Mutations in a minibinder against the thioesterase THEM4

The target was acyl-coenzyme A thioesterase THEM4 from Bacteroidota.

Target sequence: MFDEVLNVSGNERMKVINPYNKLDAHLCFGCSHKNPIGLNLSFELHDESIIAHWKPDERYQGFHQVLHGGIIATLLDEVAGWVVQVICKTSGVTSELSVKYHKPVYTNEKELRLEAKILQYRSKIVDIEAKLVNSEGVVCSTAVVSYYLFSEQIAKEKFYYPGSEAFLP

Starting binder sequence: RKYSKDELLKMLQDILREAESDLYSAILLDFEFFADGGSDDDEDIDEFFDLLRDQAADNDELLRRAEKLYRALKEYRNQ

Co-folded model of the target and the binder:
Amino acid sequence: MFDEVLNVSGNERMKVINPYNKLDAHLCFGCSHKNPIGLNLSFELHDESIIAHWKPDERYQGFHQVLHGGIIATLLDEVAGWVVQVICKTSGVTSELSVKYHKPVYTNEKELRLEAKILQYRSKIVDIEAKLVNSEGVVCSTAVVSYYLFSEQIAKEKFYYPGSEAFLP
Amino acid sequence: RKYSKDELLKMLQDILREAESDLYSAILLDFEFFADGGSDDDEDIDEFFDLLRDQAADNDELLRRAEKLYRALKEYRNQ
Repeated sequence: MFDEVLNVSGNERMKVINPYNKLDAHLCFGCSHKNPIGLNLSFELHDESIIAHWKPDERYQGFHQVLHGGIIATLLDEVAGWVVQVICKTSGVTSELSVKYHKPVYTNEKELRLEAKILQYRSKIVDIEAKLVNSEGVVCSTAVVSYYLFSEQIAKEKFYYPGSEAFLP
Repeated sequence: RKYSKDELLKMLQDILREAESDLYSAILLDFEFFADGGSDDDEDIDEFFDLLRDQAADNDELLRRAEKLYRALKEYRNQ
């Protein structure tokens, strides 16, 4: 079968594998399934975007019943960082995180949607736009996250980057 | 004339310190990799120096030193 014949809509969702979950010492606050106080995010690739779904609870409040702004920032940073690994196909380090808080996010929301995609490249830097959407479809927070990108060789040697193929089935 | 790896690193460190770079450690790691013969792609090195020139901003002296370092690195890698 030709790829054009199999690509029915171009909007298929793909589950993103977290290859770091096999490492005993992996306790990332954002995405490790082994971190008992972590956010336990999982990701999907859809078109040119990385998507995550997350259910808040009262343990993450700042003001009473309102999701802490720092947790919102962490969610946005994490989904943006997975754009680097899955789409930019390397490792990077955050150089800047700029968050705008448009609407409060309540800790009793059924589910939040995080979405991130490449905004632009600036030499060794990629700018990624990210958003947090509540269960009513309201964009509550947005971010631009900037990453310094390493070569894949450095990513593999210094940051345990497993290669881009490890992230997709 | 030719520079040693340590002299190249010193030149870079001085530029980054004077530019007050927020990316000091990442830039050093990347540069050391290039000096060790890493990356087969001159575009990666060119993008690195585009970033270094951005760190120098409008400082003509730092821009001149970044350009000197660019040439010195390319000569060093061809040894």

Every structure and binding outcome described here came from computation rather than from experiment.

1. The binder mutation p.Phe48Thr raised predicted affinity and gave the new working design. In the binder's third helix, Phe48 had only grazed target Lys124 and Tyr148, whereas threonine formed a hydrogen bond to the lysine. A small hydroxyl side chain probably suited this charged neighbour better than a loosely engaged ring. Binder Asp30 also gained contact with target Phe150, while binder Leu23 lost target Ser95.

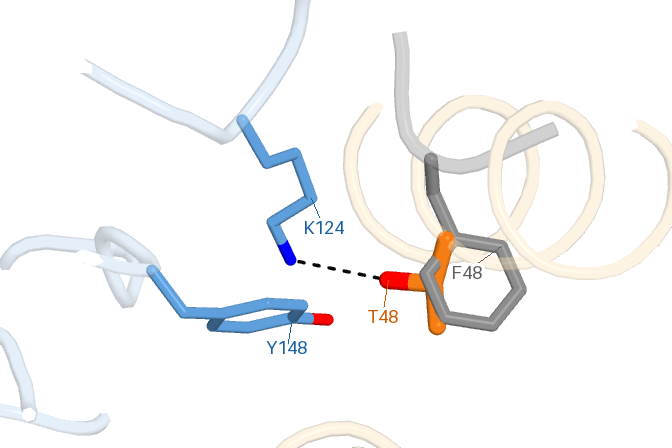
Binder p.Phe48Thr beside target Lys124 and Tyr148, with the old side chain in gray, the new one in orange and the target residues in blue. In every panel, a dashed line is a polar contact in that particular model; some don't hold up in repeat predictions, and the text doesn't count them.

2. Together, p.Leu29Phe/p.Glu47Ala/p.Leu51Thr brought a predicted gain, and all three were carried forward. In the working design, Leu29 of the second helix had touched only target Phe150; phenylalanine also reached Ile154, Lys158 and Phe159. Binder Ala47 still lay against target Lys124, and Thr51 exchanged contact with target Ile125 for a hydrogen bond to that lysine's backbone. Binder Asp54 gained a hydrogen bond to target Ser123. Both the broader nonpolar contact and the new bonds may have helped.

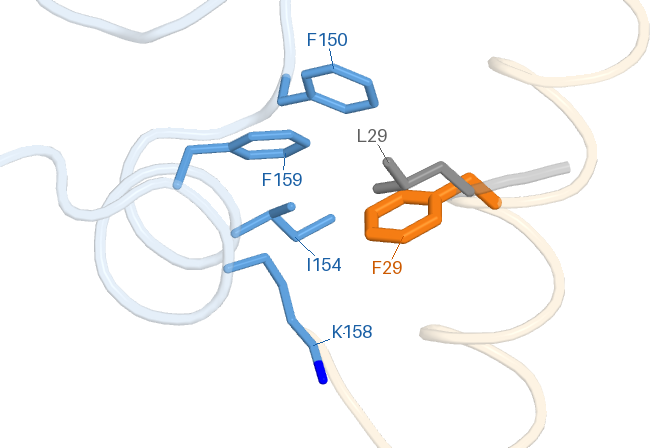
Binder p.Leu29Phe among target Phe150, Ile154, Lys158 and Phe159.

3. With p.Ala26Lys/p.Asp30Glu/p.Phe33Trp/p.Asp40Asn, predicted affinity fell sharply, and the working design was retained. Binder Lys26 reached target Val93, Asn40 met target Ile154, and Glu30 kept the aspartate's partners. Tryptophan, although larger than binder Phe33, lost target Gln153 and Lys158. The binder shifted, and its Asp44 lost a hydrogen bond to target Ser151. The added bulk on the second helix may have been hard to accommodate.

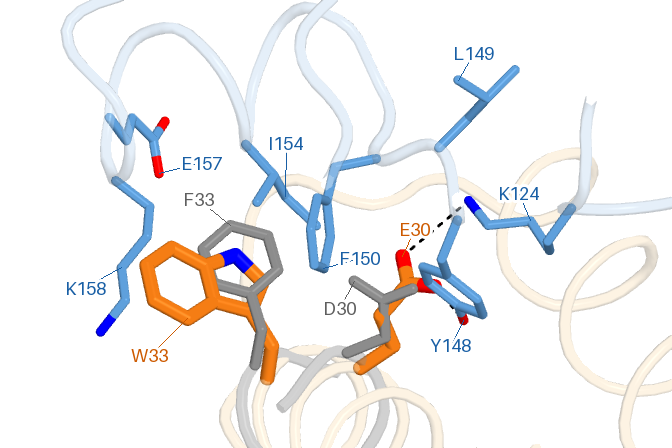
Binder p.Asp30Glu/p.Phe33Trp near target Lys124, Tyr148, Phe150, Ile154, Glu157 and Lys158.

4. The design carrying p.Ala26Val/p.Asp40Glu/p.Ala47Pro was expected to be a weaker binder and was set aside. Val26 added contact with target Phe150, and the backbone of binder Gly38 bonded to target Gln153. However, binder Asp44 lost both its salt bridge to target Lys124 and its hold on Ser151. Proline cannot donate a backbone hydrogen bond, so Pro47 may have distorted the third helix one turn from that aspartate.

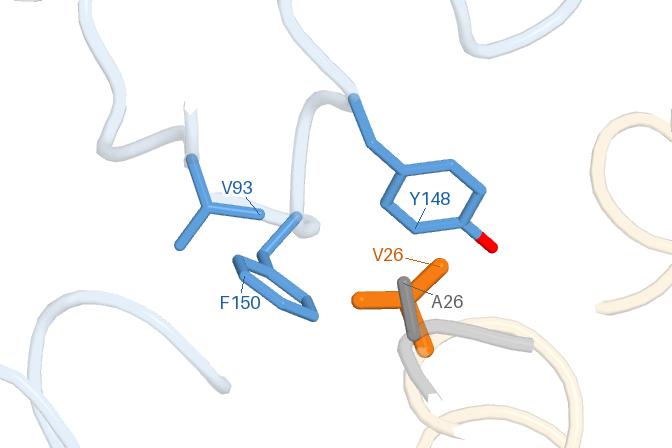
Binder p.Ala26Val beside target Val93, Tyr148 and Phe150.

5. The combination p.Ala26Gln/p.Ile27Val/p.Phe29Leu gave a predicted loss and was not kept. Binder Gln26 extended to target Val93 and Phe150, and Val27 stayed against target Tyr148. Restoring leucine at binder position 29 gave up target Lys158 and Phe159, which supported a role for the aromatic ring. The hydrogen bond from binder Asp44 to target Ser151 also disappeared, so the cost could have had several sources.

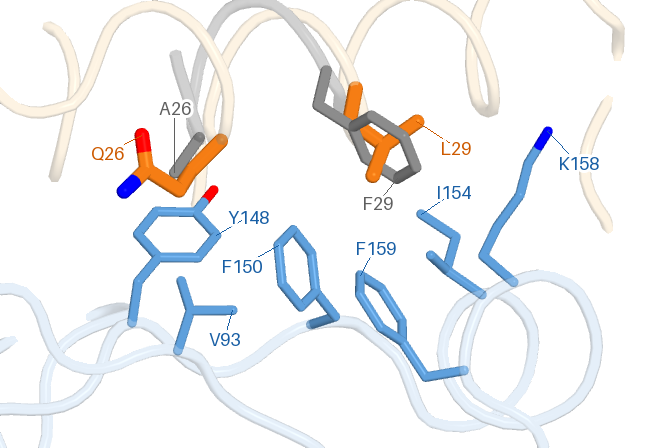
Binder p.Ala26Gln/p.Phe29Leu with target Val93, Tyr148, Phe150, Ile154, Lys158 and Phe159.

6. After p.Ile27Trp/p.Phe33Arg/p.Asp40Gly/p.Thr48Ala, the design was much less likely to bind, by the model, and was dropped. Binder Arg33 kept only Ile154 of the ring's target partners and brought a positive charge close to target Lys124. Ala48 could not hydrogen-bond to that lysine as threonine had, and Trp27 scarcely reached target Tyr148. Repulsion and lost contacts plausibly acted together.

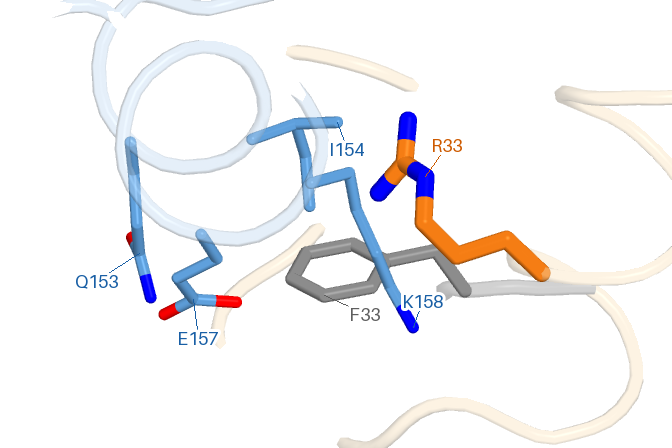
Binder p.Phe33Arg facing target Gln153, Ile154, Glu157 and Lys158.

7. In the third helix, p.Asp44Tyr/p.Ala47Gln/p.Thr48Tyr/p.Thr51His produced a large predicted loss, leaving the working design unchanged. The binder could not be placed reliably, so its new contacts were unknown. All four original side chains had been compact and had engaged target Lys124, through a salt bridge, hydrogen bonds or packing. Larger replacements probably crowded the lysine while removing its partners.

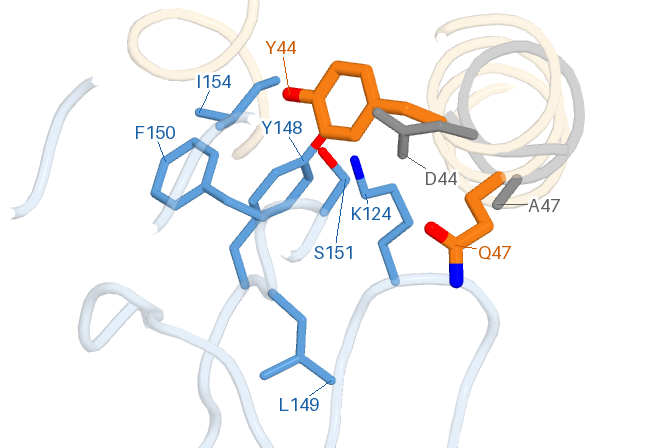
Binder p.Asp44Tyr/p.Ala47Gln, laid onto the working design's pose, near target Lys124, Tyr148 and Ser151.

8. For p.Phe29Tyr/p.Phe33Val/p.Asp50Ile, predicted affinity fell, and none of the mutations was retained. Binder Phe33 had spanned Gln153, Ile154, Glu157 and Lys158 on a target helix, but valine reached only Ile154. Tyr29 kept most of the earlier ring's contacts, and Ile50 remained at the fringe near target Ser123. Reduced coverage of the target helix seemed the likeliest cause.

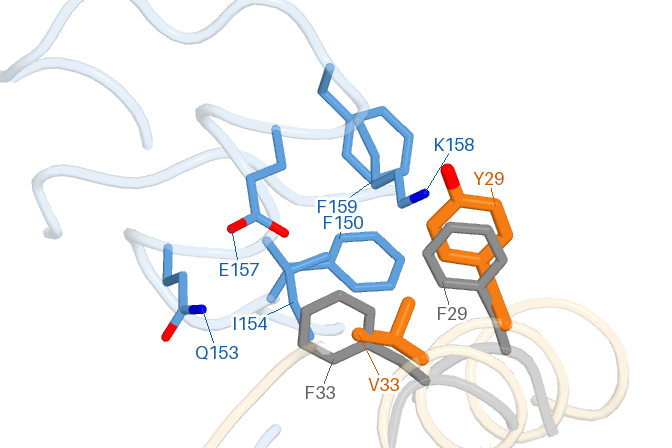
Binder p.Phe29Tyr/p.Phe33Val with target Phe150, Gln153, Ile154, Glu157, Lys158 and Phe159.

9. The design with p.Gly37Asn/p.Asp40Val/p.Gln55Glu/p.Glu75Ala was expected to be a stronger binder and became the working design. Binder positions 37 and 40 lay in a loop, 55 in the third helix and 75 in the fourth. Position 40 brushed target Gln153 both before and after, and the others made no lasting contact with the target. The contacts therefore did not explain the gain.

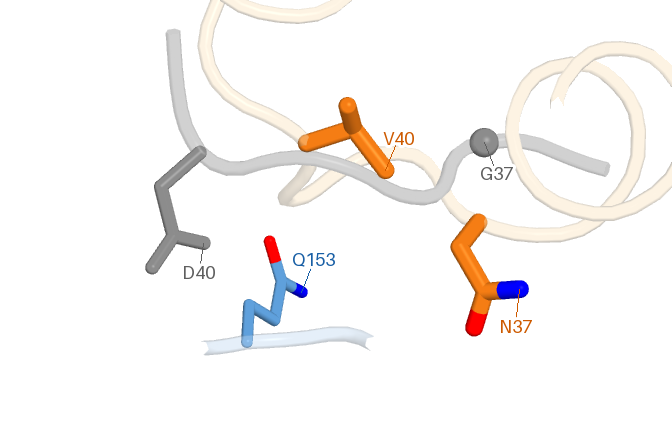
Binder p.Gly37Asn/p.Asp40Val shown with target Gln153.

10. Introducing p.Ala26Ile/p.Asp30Val/p.Ala47Leu/p.Asp54Pro lowered predicted affinity steeply, and the design was discarded. No dependable arrangement of the complex emerged. Binder Asp30 had formed a salt bridge with target Lys124 and a hydrogen bond with Tyr148, neither of which a valine side chain could supply. Proline likewise removed the carboxylate of binder Asp54, the partner of target Ser123, and may have disturbed the third helix.

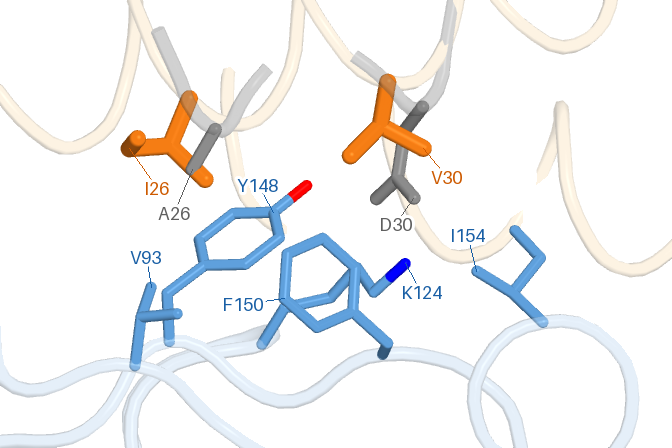
Binder p.Ala26Ile/p.Asp30Val, superimposed on the working design's pose, with target Val93, Lys124, Tyr148 and Phe150.

11. The mutations p.Ala26Ile/p.Ser39Gly/p.Asp54Glu made binding less likely, by the model, and were not carried forward. Binder Ala26 had touched only target Tyr148, while isoleucine added Val93, Ser95 and Phe150. Binder Glu54 preserved the bond to target Ser123. Yet binder Leu23 lost target Tyr148, and binder Asp44 lost its hydrogen bond to target Ser151. The extra packing may have come at the expense of the fit elsewhere.

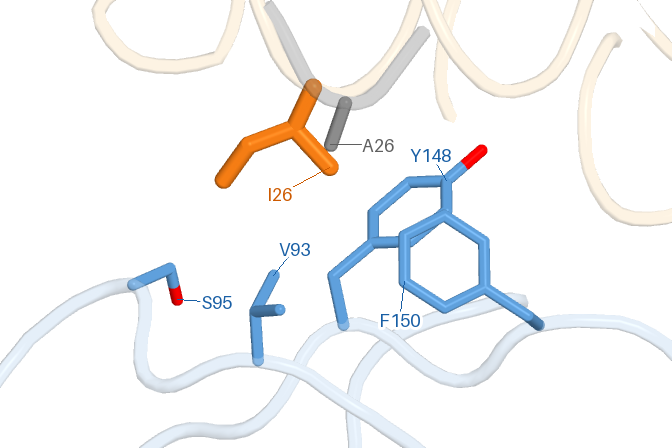
Binder p.Ala26Ile among target Val93, Ser95, Tyr148 and Phe150.

12. On its own, p.Asp30Glu caused a predicted loss, so aspartate stayed. Glutamate kept the links to target Lys124, Tyr148 and Phe150, and added contact with Ile154 and a hydrogen bond to the Ser151 backbone. Meanwhile, binder Asp44 lost its salt bridge to target Lys124 and its own hydrogen bond to Ser151. One extra methylene apparently let one acid intrude on the other's partners, outweighing the local gains.

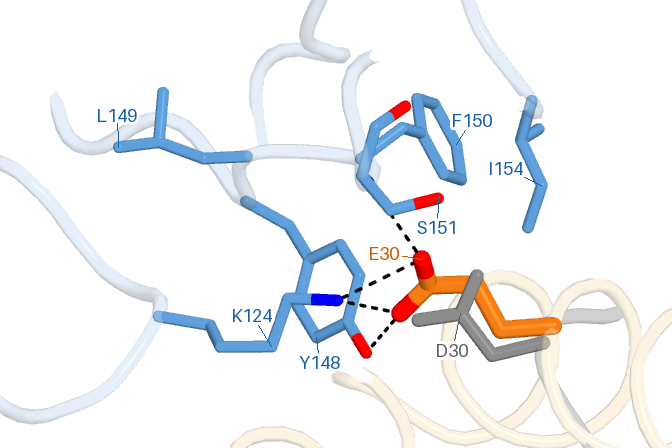
Binder p.Asp30Glu beside target Lys124, Tyr148, Phe150, Ser151 and Ile154.

13. With p.Phe33Tyr/p.Ser39Ala/p.Thr48Ile, a weaker binder was expected, and the working design stood. Tyr33 preserved the ring's packing and added hydrogen bonds to target Gln153 and Glu157. Ile48, however, only rested against target Lys124, where threonine had made a hydrogen bond. Binder Asp44 and Asp54 also lost their bonds to target Ser151 and Ser123, respectively. These losses along the third helix may have outweighed any benefit from tyrosine.

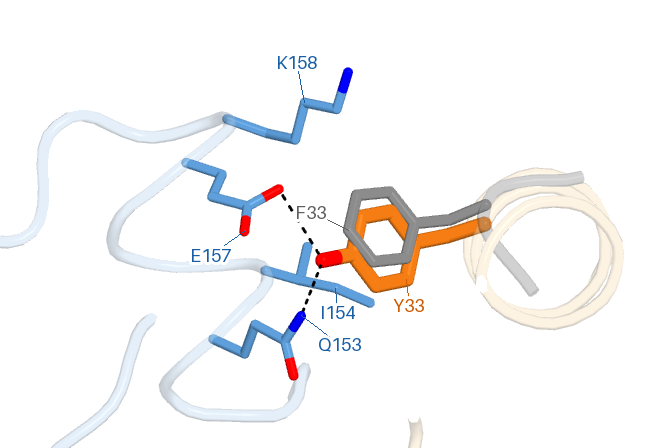
Binder p.Phe33Tyr against target Gln153, Ile154, Glu157 and Lys158.

14. The set p.Arg17Gly/p.Phe33Ser/p.Tyr70Glu led to a large fall in predicted affinity and was left behind. Serine retained only a glancing contact with target Ile154, giving up the broad surface covered by binder Phe33. Hydrogen bonds to target Ser151 and Ser123 were lost as well. Binder positions 17 and 70 had no consistent target contact, although their mutations might have destabilized the first and fourth helices.

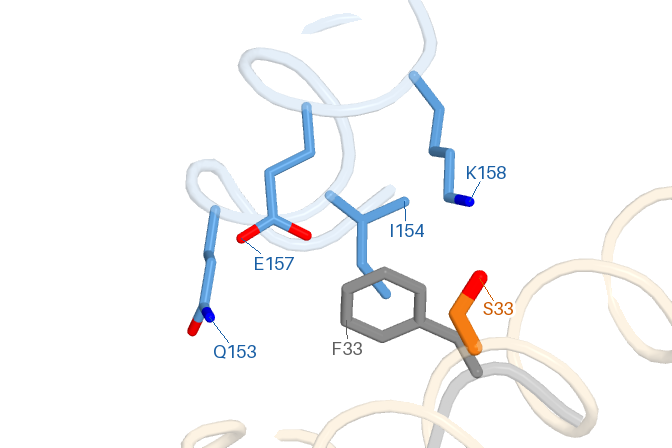
Binder p.Phe33Ser opposite target Gln153, Ile154, Glu157 and Lys158.

15. The single mutation p.Asp44Glu reduced predicted affinity and was not adopted. Glutamate still formed the salt bridge with target Lys124 and still touched Ser151, but the hydrogen bond to that serine was gone. Charge alone was thus insufficient at this binder position. The shorter aspartate seemed to hold its carboxylate at a distance that served both partners.

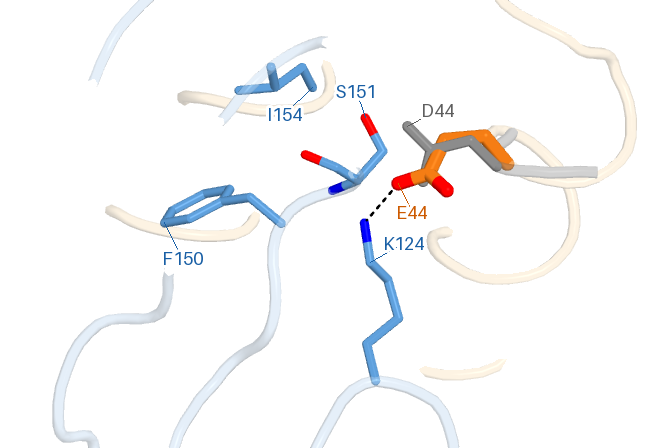
Binder p.Asp44Glu near target Lys124, Phe150, Ser151 and Ile154.

16. Combining p.Leu23Lys/p.Asp30Glu/p.Phe33Met left the design far less likely to bind, by the model, and it was not kept. In a binder loop, Lys23 lost the leucine's contact with target Tyr148 and approached the like charge of target Arg122. Met33 held only target Ile154 and Lys158. Binder Asp44 lost its salt bridge and hydrogen bond, as it had with Glu30 alone, so the other two mutations probably deepened the loss.

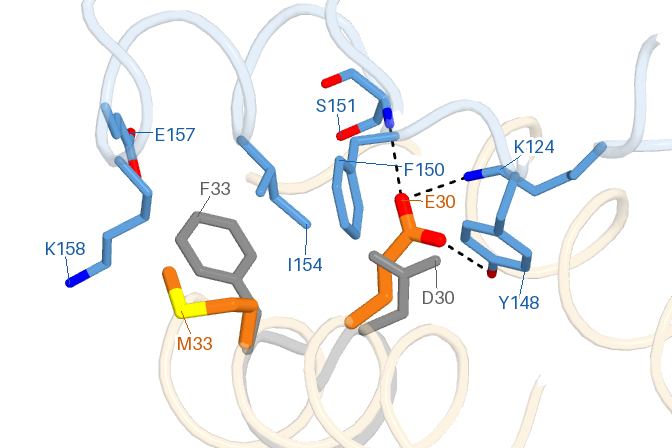
Binder p.Asp30Glu/p.Phe33Met with target Lys124, Tyr148, Ser151, Ile154, Glu157 and Lys158.

17. Under p.Leu23Ile/p.Phe29Asp/p.Asp30Tyr, predicted affinity dropped greatly, and the working design remained. The model found no convincing placement for the binder, leaving only the old contacts as a guide. Asp29 would have put a charge where a ring had met target Phe150 and Phe159. Tyr30 would have replaced an acidic partner of target Lys124 with a bulky neutral group. Either could have disrupted the interface.

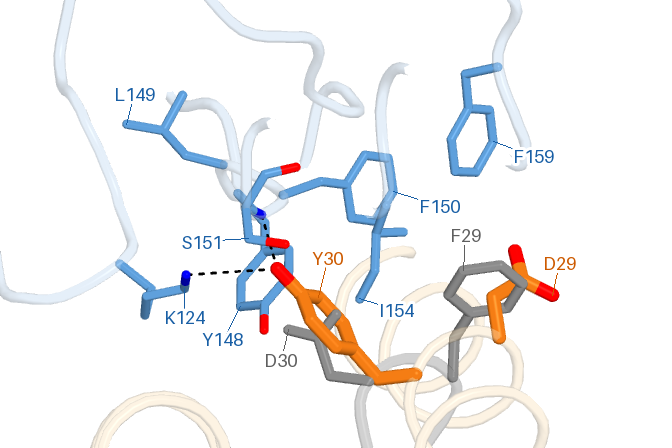
Binder p.Phe29Asp/p.Asp30Tyr, overlaid on the working design's pose, with target Lys124, Tyr148, Phe150 and Phe159.

18. The design bearing p.Leu23Glu/p.Ala26Gln/p.Asp44Thr/p.Thr48Tyr was expected to be a much weaker binder and was set aside. Its position on the target was too uncertain for contacts to be assigned. Binder Asp44 and Thr48 had both bonded to target Lys124, and binder Leu23 had rested on target Ile125 and Tyr148. Lost polar partners, added bulk and a charge at a nonpolar contact were all plausible causes.

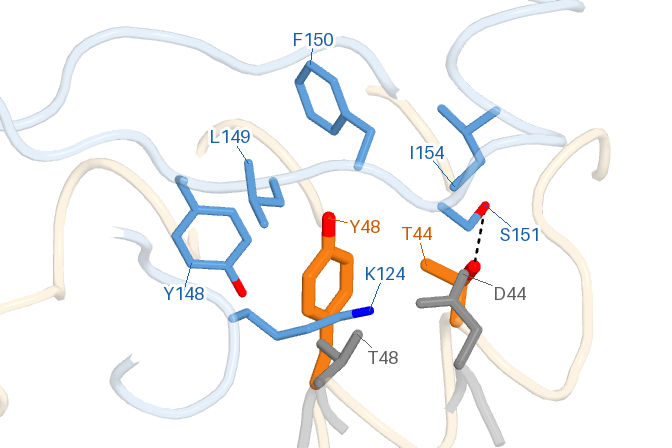
Binder p.Asp44Thr/p.Thr48Tyr, laid onto the working design's pose, beside target Lys124, Tyr148 and Ser151.

The best design overall was design 9, which differed from the start by p.Leu29Phe/p.Gly37Asn/p.Asp40Val/p.Glu47Ala/p.Phe48Thr/p.Leu51Thr/p.Gln55Glu/p.Glu75Ala. Its predicted affinity was far above that of the starting binder, and its interface was modelled with confidence.

Final binder sequence: RKYSKDELLKMLQDILREAESDLYSAILFDFEFFADNGSVDDEDIDATFDTLRDEAADNDELLRRAEKLYRALKAYRNQ

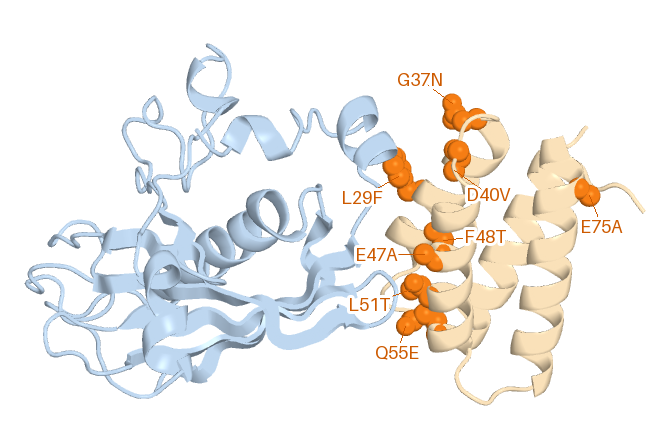
The whole final complex, with the target in pale blue, the binder in pale orange and the side chains that differ from the start as orange spheres.

Against this target, the predictions favored compact polar side chains around target Lys124. Binder Asp30 and Asp44 supplied salt bridges to it while hydrogen-bonding to target Tyr148 and Ser151, respectively, and even glutamate was a poorer choice at either position. Threonine at binder position 48 added a hydrogen bond to the lysine and was the only mutation to give a predicted gain in isolation. Binder Ala47 and Thr51 completed this group, with Asp54 bonding to target Ser123 nearby.

For packing, the predictions favored phenylalanine at binder positions 29 and 33, covering target Phe150, Phe159 and the helix face from Gln153 to Lys158. Binder Leu23, Ile27 and a small Ala26 gave target Tyr148 nonpolar neighbours. These preferences were less certain, because they came from combined mutations. Designs fared worse in the model when they enlarged binder position 26, replaced Phe33, put proline or large rings in the third helix, or brought positive charge near target Lys124 or Arg122. Above all, new contacts never compensated in a design that had lost the hydrogen bond between binder Asp44 and target Ser151.